A nanobody on S-adenosylmethionine decarboxylase, mutant by mutant

The target is S-adenosylmethionine decarboxylase from a Paracoccaceae bacterium, an enzyme of polyamine synthesis; the chain used here may be only one of its domains. The binder is a nanobody, a single antibody domain of 115 residues. Residues are written as a one-letter code plus a number, counted straight along each chain rather than by an antibody numbering scheme.

Target sequence: MHSHILLKATLDASNPLLTNTVFGSSFLIEWIRMNGMNIIGKPVMHKFETQKDCVNKPGGISGIALLCESHVSIHTYPEIQTIYADMFSCKILDKEKNLSFIKRYEPKSMDFDLIFRN

Starting nanobody sequence: QVQLQESGGGLVQAGGSLRLSCAVSGITASKLYTYWYRQAPGKQRELVAIILRKGATAYADSAKGRFTISRDNTKNTVYLQMDNLKPEDTAVYYCNARYGSSQYWGQGTQVTVSS

Predicted starting complex, target first:
Amino acid sequence: MHSHILLKATLDASNPLLTNTVFGSSFLIEWIRMNGMNIIGKPVMHKFETQKDCVNKPGGISGIALLCESHVSIHTYPEIQTIYADMFSCKILDKEKNLSFIKRYEPKSMDFDLIFRN
Amino acid sequence: QVQLQESGGGLVQAGGSLRLSCAVSGITASKLYTYWYRQAPGKQRELVAIILRKGATAYADSAKGRFTISRDNTKNTVYLQMDNLKPEDTAVYYCNARYGSSQYWGQGTQVTVSS
């Protein structure tokens, strides 16, 4: 059985998770660790520059981390103060534990779904 | 008026420790996203550490495991504890804070690590 967390959240415009790859990388690493999992290598992070990269997220970041049979990702959109993140895990994830973790990053609003995949 | 005042820099031997302070006035420090940056001569300013309003932290790779950012709300002060210092940590360290769309900088404090 696999778990899938789907997250959409809005943040304060100055929240570093929207634009800072160091903070984004730390977020992914800590999210993996709090679920008792181990990352393979380091997160792959990209900062989007205005007018050079993908058109819909100037100043935002994207990141992904690999685990053995799992992944975690984030995509941010500073102009609408929004993040999309997911965790696909070979473990059964705890909803309340993961909600508590996300709340430490100070969302203004949050859509959080935990889906079990057989 | 929001002001940031850094202190605690100085000369220290490699392997030593320093604690930098960023005294915040004009606003409660826990309302800020607070950063430590550093800049060595001839180099670009680089991020060292971040603390969110609710206390979540992040560290640059160069600082992880050796530096700790924290906040004391009773003293309205953000700290950077720097342990196991190396000559490459020599730089001017800057406190930076963000509140809404506003950004504030301190004047910087020099840290020099001798071999």

The nanobody sits on a small, mixed surface of the target. Helical residues P16, V22, F23, S26, K103, R104 and Y105 supply most of the greasy and aromatic area, together with two positive charges. Loop residues D12, S14, N15, N20, K42 and E106 supply polar groups and more charge.

In the starting design, CDR1 and CDR2 do most of the work. Binder Y33 lies against target D12, S14, N15 and P16 and hydrogen-bonds to E106, while binder Y35 also meets P16. Binder I50 and L52 cover P16 and F23, and L52 reaches Y105 and E106 as well. Binder R53 forms a salt bridge with target E106, and K54 lies beside that same residue. Binder A56 meets Y105 and A58 meets F23. From the framework, binder L47 touches V22 and D61 pairs with K42.

Everything below, structures and outcomes alike, is a model's prediction: plausible, but not tested by experiment. Each mutant carries one mutation and is compared with the working design, meaning the best version so far. A mutation that ranks higher is kept, and later mutants are built on it.

1. The first mutant is S102I, in CDR3. The serine has no lasting contact with the target, so the mutation swaps a small polar side chain for a larger greasy one at the edge of the site. The mutant ranks level with the working design, which stays unchanged. I102 finds no lasting contact either, which probably explains why so little changes.

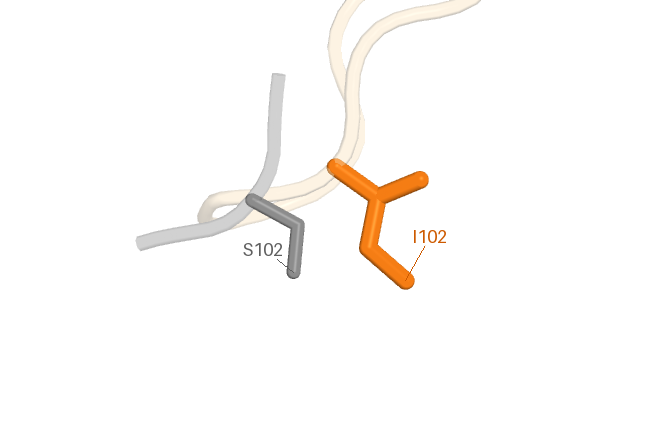
S102I in CDR3, with the old side chain in gray and the new one in orange; no target residue, which would be blue, is close enough to be drawn. Dashes in these pictures mark polar contacts in a single prediction; the text follows the consensus of the predictions, so the two can differ.

2. R53D changes a CDR2 residue that faces target E106. The arginine forms a salt bridge with that glutamate, and its backbone adds a hydrogen bond. The mutation reverses the side chain's charge. It is expected to hurt badly: the mutant ranks far lower, and R53 stays. The backbone hydrogen bond survives in the model, but D53 now places a negative charge close to the negative E106. Repulsion in place of attraction is the likely reason.

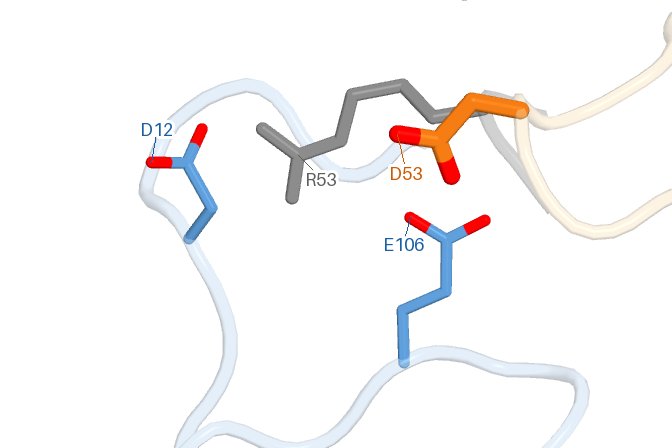
R53D in CDR2, shown with target residues D12 and E106.

3. Y33N is in CDR1. The tyrosine lies across target D12, S14, N15 and P16 and also hydrogen-bonds to E106. Asparagine is still polar, but much smaller and not aromatic. This mutant ranks far lower than the working design, which keeps its tyrosine. The model cannot place N33 with any certainty, so its contacts can't be read. The loss of a broad aromatic surface is a reasonable inference for the drop.

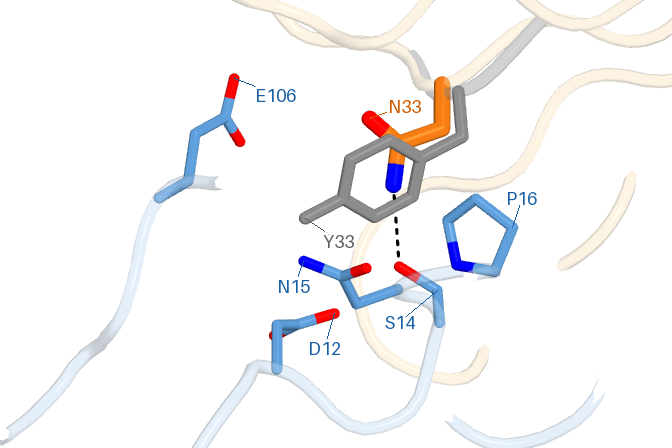
Y33N in CDR1, shown with target residues D12, S14, N15, P16 and E106.

4. K54L returns to CDR2, next door to R53. The lysine rests against target E106 and its backbone hydrogen-bonds to the same residue. Leucine is similar in reach but carries no charge. The mutant ranks higher, so L54 joins the working design. The listed contacts are the same before and after, so they do not explain the gain. One possibility is that an uncharged side chain sits more easily near the target's positive K103 and R104.

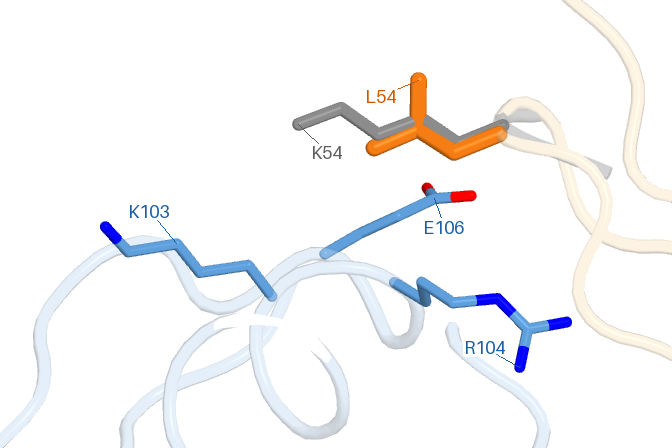
K54L in CDR2, shown with target residues K103, R104 and E106.

5. A56L enlarges a small CDR2 residue whose only contact is with target Y105. Leucine offers much more greasy surface. Even so, the mutant ranks about level, and A56 is retained. L56 does reach further, touching F23, R104 and Y105, and binder Y33 and Y35 pick up contacts with D12 and P16. These additions bring no predicted benefit, perhaps because fitting the longer side chain has a cost of its own.

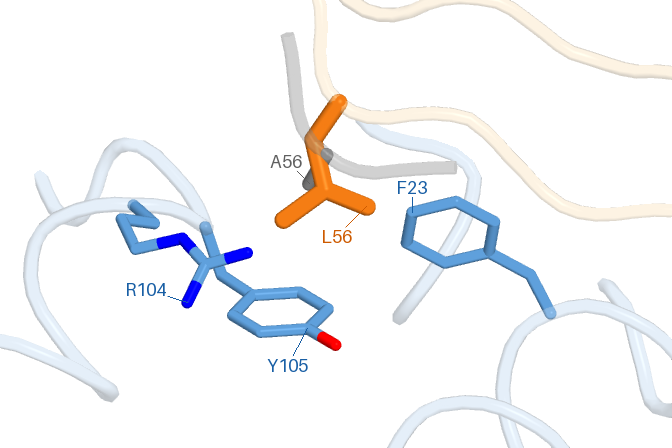
A56L in CDR2, shown with target residues F23, R104 and Y105.

6. A56V tries the same position, where the alanine still meets only target Y105. Valine is greasy too, but shorter than leucine. Here the prediction is favorable: the mutant ranks higher, and V56 becomes part of the working design. V56 touches F23, R104 and Y105, the same three residues that L56 reached, while binder Y33 gains contact with D12. Since the direct contacts match, the difference may lie in size, with valine adding surface in a more compact form.

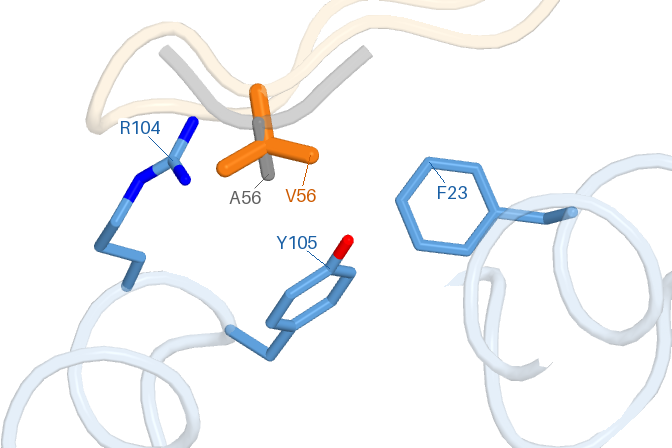
A56V in CDR2, shown with target residues F23, R104 and Y105.

7. A58Y replaces another small CDR2 residue, one that rests against target F23. Tyrosine brings a large aromatic ring with a polar end. The mutant ranks far lower, and A58 remains. Y58 actually touches more of the target, meeting V22, F23 and S26. In exchange, binder L47 loses V22, L52 loses E106 and V56 loses F23. The likely reading is that the bulky ring disturbs neighbors that were already well placed.

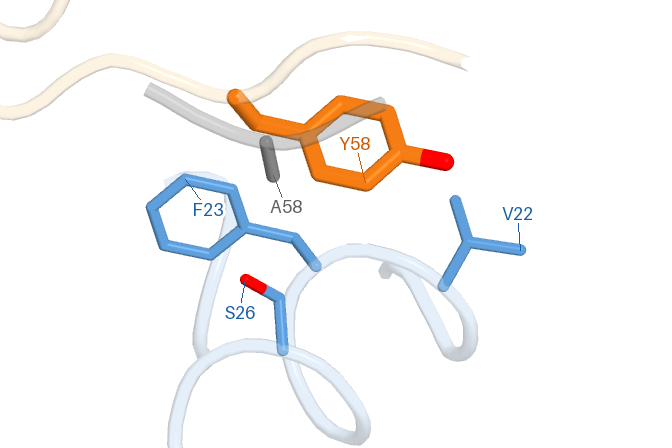
A58Y in CDR2, shown with target residues V22, F23 and S26.

8. Y99R moves to CDR3, where the tyrosine has no lasting contact with the target. The mutation trades an aromatic side chain for a long, positively charged one. The outcome is a near tie, and the working design keeps Y99. R99 only grazes target S14, although the backbone of neighboring binder G100 gains a hydrogen bond to that serine. Contact this light probably matters little to the prediction.

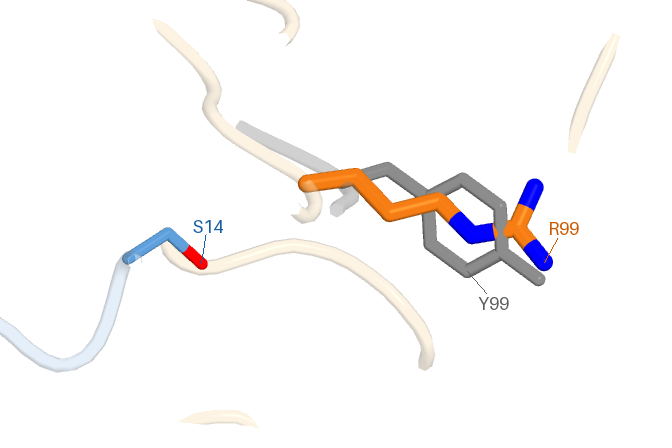
Y99R in CDR3, shown with target residue S14.

9. Y59W sits at the end of CDR2, beside A58. The tyrosine has only slight contact with target V22. Tryptophan keeps the aromatic character but is larger. Despite the position's small role at the interface, this mutation is expected to hurt a great deal, and Y59 is kept. W59 grazes V22 just as the tyrosine did, so the contacts do not explain the fall.

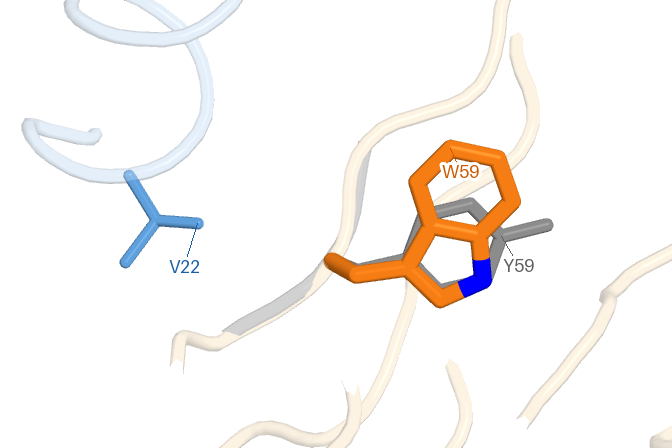
Y59W in CDR2, shown with target residue V22.

10. Y59I tests the same tyrosine, still lightly touching target V22, with a smaller, greasy side chain that has no ring. The mutant ranks lower, a plain loss, and Y59 stays in the working design. I59 has the same slight contact with V22, while binder Y33 loses its contact with D12. That lost contact may contribute, but the direct contacts again leave the result largely unexplained.

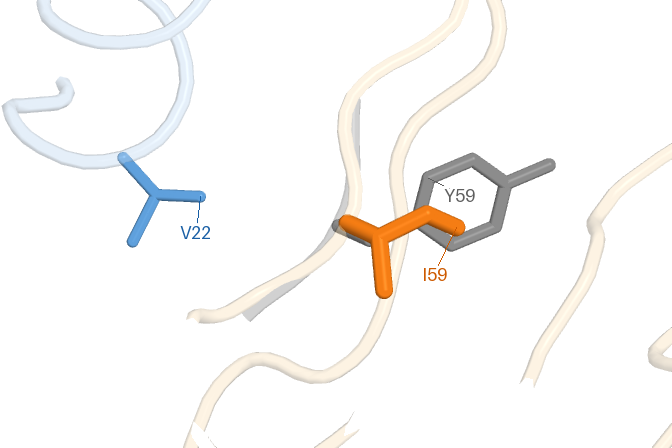
Y59I in CDR2, shown with target residue V22.

11. G100H gives a side chain to a CDR3 glycine that just reaches target S14. Histidine can hydrogen-bond and may carry some positive charge. The mutant ranks about the same, so G100 stays. H100 forms a hydrogen bond to D12, and its backbone forms another to S14. On paper this is a richer set of contacts, yet it earns no predicted gain; the cost of holding a flexible loop in place might offset it.

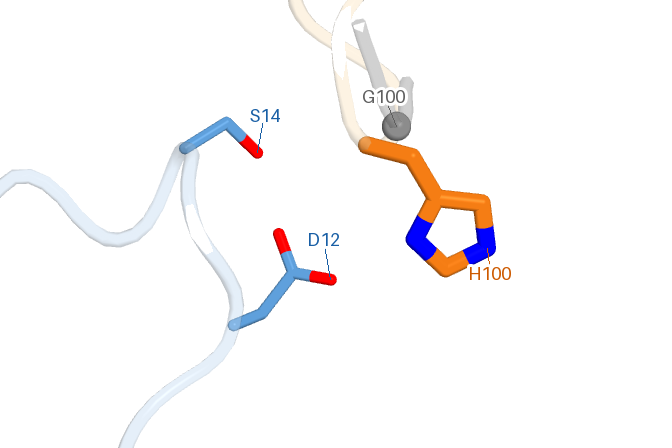
G100H in CDR3, shown with target residues D12 and S14.

12. A58V revisits the alanine that rests against target F23. Valine is only modestly larger and remains greasy. The mutant ranks far lower, and the alanine holds its place. V58 touches V22, F23 and S26, as Y58 did, while binder V56 loses its contact with F23. The shared pattern suggests that added size at 58 comes at the expense of V56.

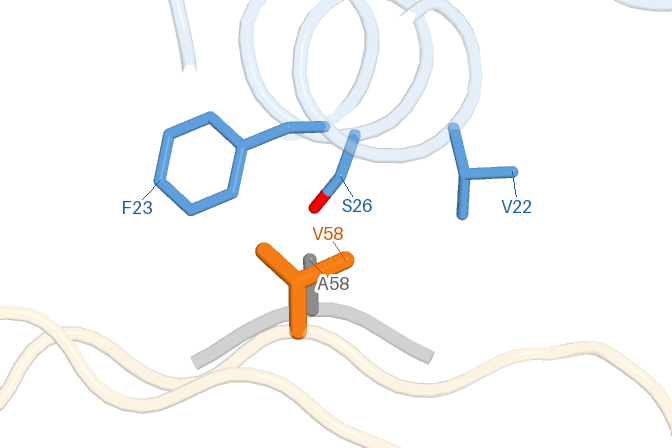
A58V in CDR2, shown with target residues V22, F23 and S26.

13. L52F alters a central CDR2 residue that touches target P16, F23, Y105 and E106. Phenylalanine is also greasy, but bulkier and aromatic. The mutant ranks far lower, leaving L52 in the working design. F52 keeps all four contacts and adds N15, while binder Y33 loses D12. More contact is clearly not enough here; crowding by the larger ring is a likely cause.

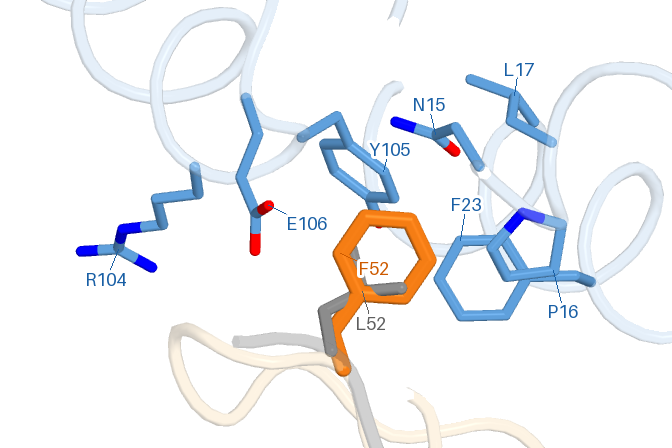
L52F in CDR2, shown with target residues N15, P16, L17, F23, R104, Y105 and E106.

14. A58L places a third greasy side chain where the alanine meets target F23. Leucine is larger than valine but, unlike tyrosine, has no ring or polar group. This mutant too is predicted to be far worse, and A58 is retained. L58 touches V22, F23 and S26, and binder R98 gains contact with S14. Meanwhile L52 loses E106 and V56 loses F23. Size is the feature shared by all three replacements, which makes limited room the simplest inference.

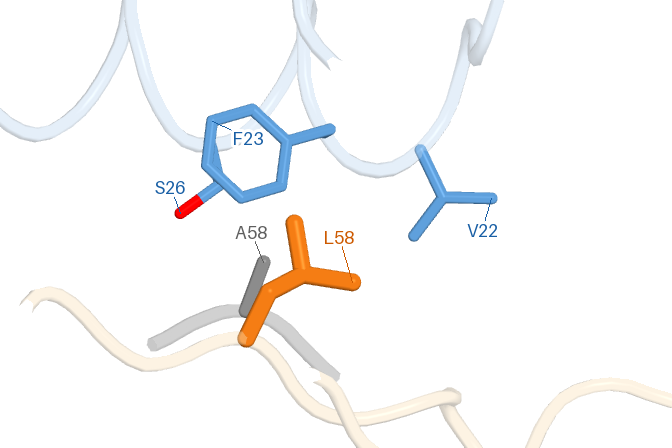
A58L in CDR2, shown with target residues V22, F23 and S26.

15. L52S returns to the leucine that touches target P16, F23, Y105 and E106. Serine is small and polar, so most of that greasy surface is removed. The mutant ranks higher, and S52 enters the working design. S52 merely grazes F23 and E106. Around it, binder Y33 gains a hydrogen bond to N15 but loses D12, and L54 reaches R104. R53 now rests against E106 but gives up its backbone hydrogen bond there, and I50 loses P16. A smaller residue probably lets its neighbors settle better.

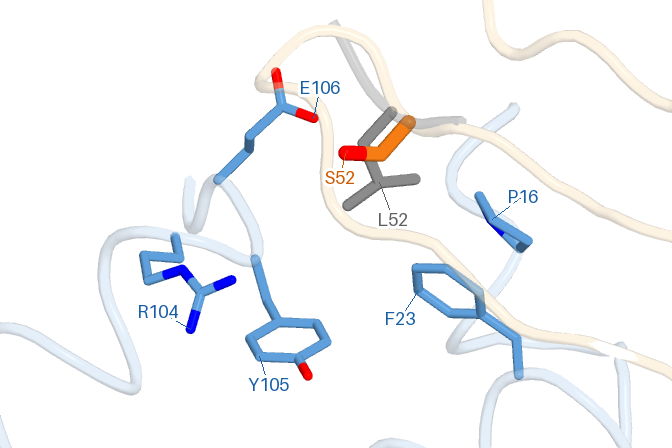
L52S in CDR2, shown with target residues P16, F23, R104, Y105 and E106.

16. R53D is tried again, now beside S52, L54 and V56. The arginine rests against target E106 and keeps its salt bridge, and the mutation again swaps positive for negative. As before, the mutant ranks far lower and R53 stays. This time the model gives no dependable position for D53. Loss of the charge pairing with E106 remains the likely reason.

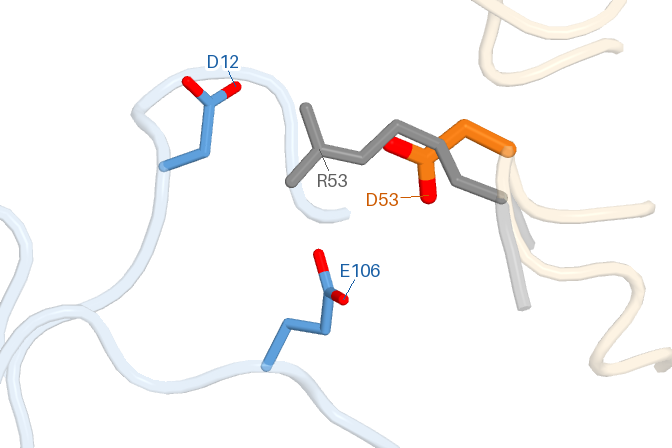
R53D in CDR2 of the updated working design, shown with target residues D12 and E106.

17. Y99R is also repeated on the updated design, where the tyrosine now grazes target S14. The arginine again brings length and positive charge. The two versions rank about equally, and Y99 is kept. R99 has the same slight touch on S14, and the backbone of binder G100 again gains a hydrogen bond to it. The likely lesson is unchanged: contact at this edge carries little weight.

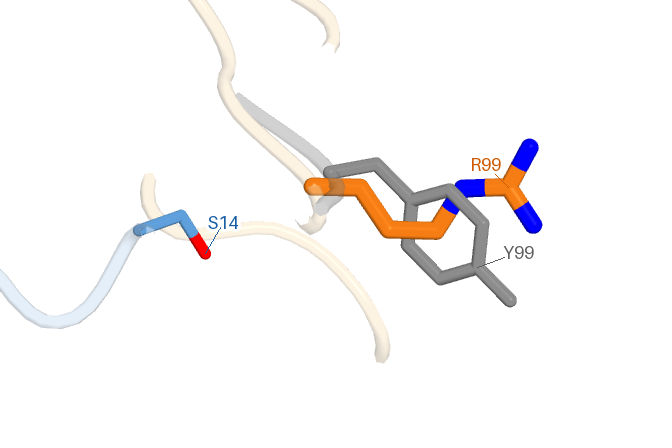
Y99R in CDR3 of the updated working design, shown with target residue S14.

18. I50W changes a CDR2 residue that rests against target F23. Tryptophan is also largely greasy, but much bigger and aromatic. The mutant ranks far lower, and I50 is kept. The model cannot place W50 reliably, so no new contacts can be claimed. The extra bulk is probably hard to fit into this part of the interface.

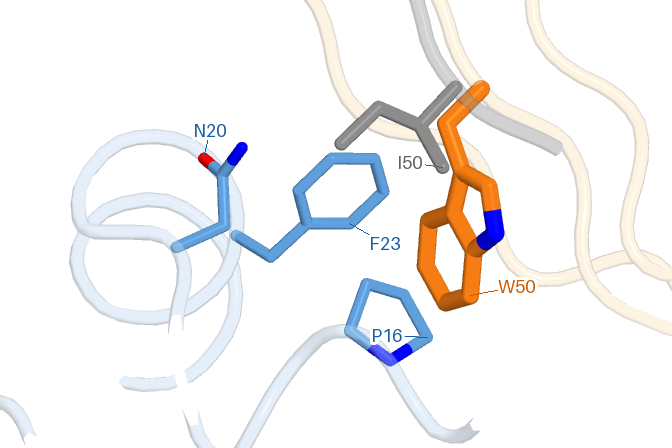
I50W in CDR2, shown with target residues P16, N20 and F23.

The best design overall is therefore the starting nanobody with three CDR2 mutations, K54L, A56V and L52S. It ranks far higher than the start, and the model is confident about its interface.

Final nanobody sequence: QVQLQESGGGLVQAGGSLRLSCAVSGITASKLYTYWYRQAPGKQRELVAIISRLGVTAYADSAKGRFTISRDNTKNTVYLQMDNLKPEDTAVYYCNARYGSSQYWGQGTQVTVSS

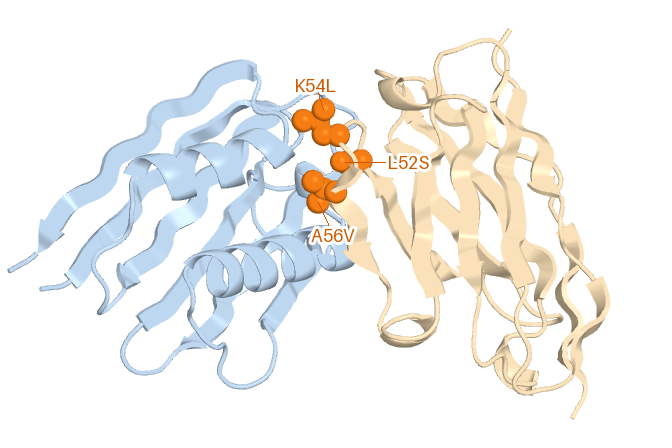
The whole final complex, with the target in pale blue, the binder in pale orange and the side chains that differ from the start as orange spheres.

What does this target want from a binder? The predictions favor a positive charge facing target E106: binder R53 supplies it, and reversing that charge ranks far lower in both backgrounds. They also favor a broad aromatic residue at binder 33, where tyrosine spans S14, N15 and P16 and hydrogen-bonds to N15 and E106. Only asparagine was tried there, so other aromatic residues remain open.

Along the rest of CDR2, the predictions favor careful sizing over maximum contact. Position 54 prefers an uncharged, greasy leucine to lysine. Position 56, against F23, R104 and Y105, gains from valine but not from leucine. Position 52 does better with small, polar serine than with leucine, and far worse with phenylalanine. Position 58 should stay alanine, since valine, leucine and tyrosine all rank far lower. Isoleucine at 50 beats tryptophan, the only alternative tried. Tyrosine at 59 is worth keeping, although its contacts do not show why.

The CDR3 positions tried, 99, 100 and 102, look tolerant: new contacts there bring no predicted gain. Binder L47 against V22 and D61 paired with K42 persist in the final model, but neither was varied, so their importance is unknown. Above all, avoid a negative charge near E106 and avoid added bulk at 50, 52 and 58. A side chain that touches more of the target is not predicted to help if it displaces neighbors that already fit.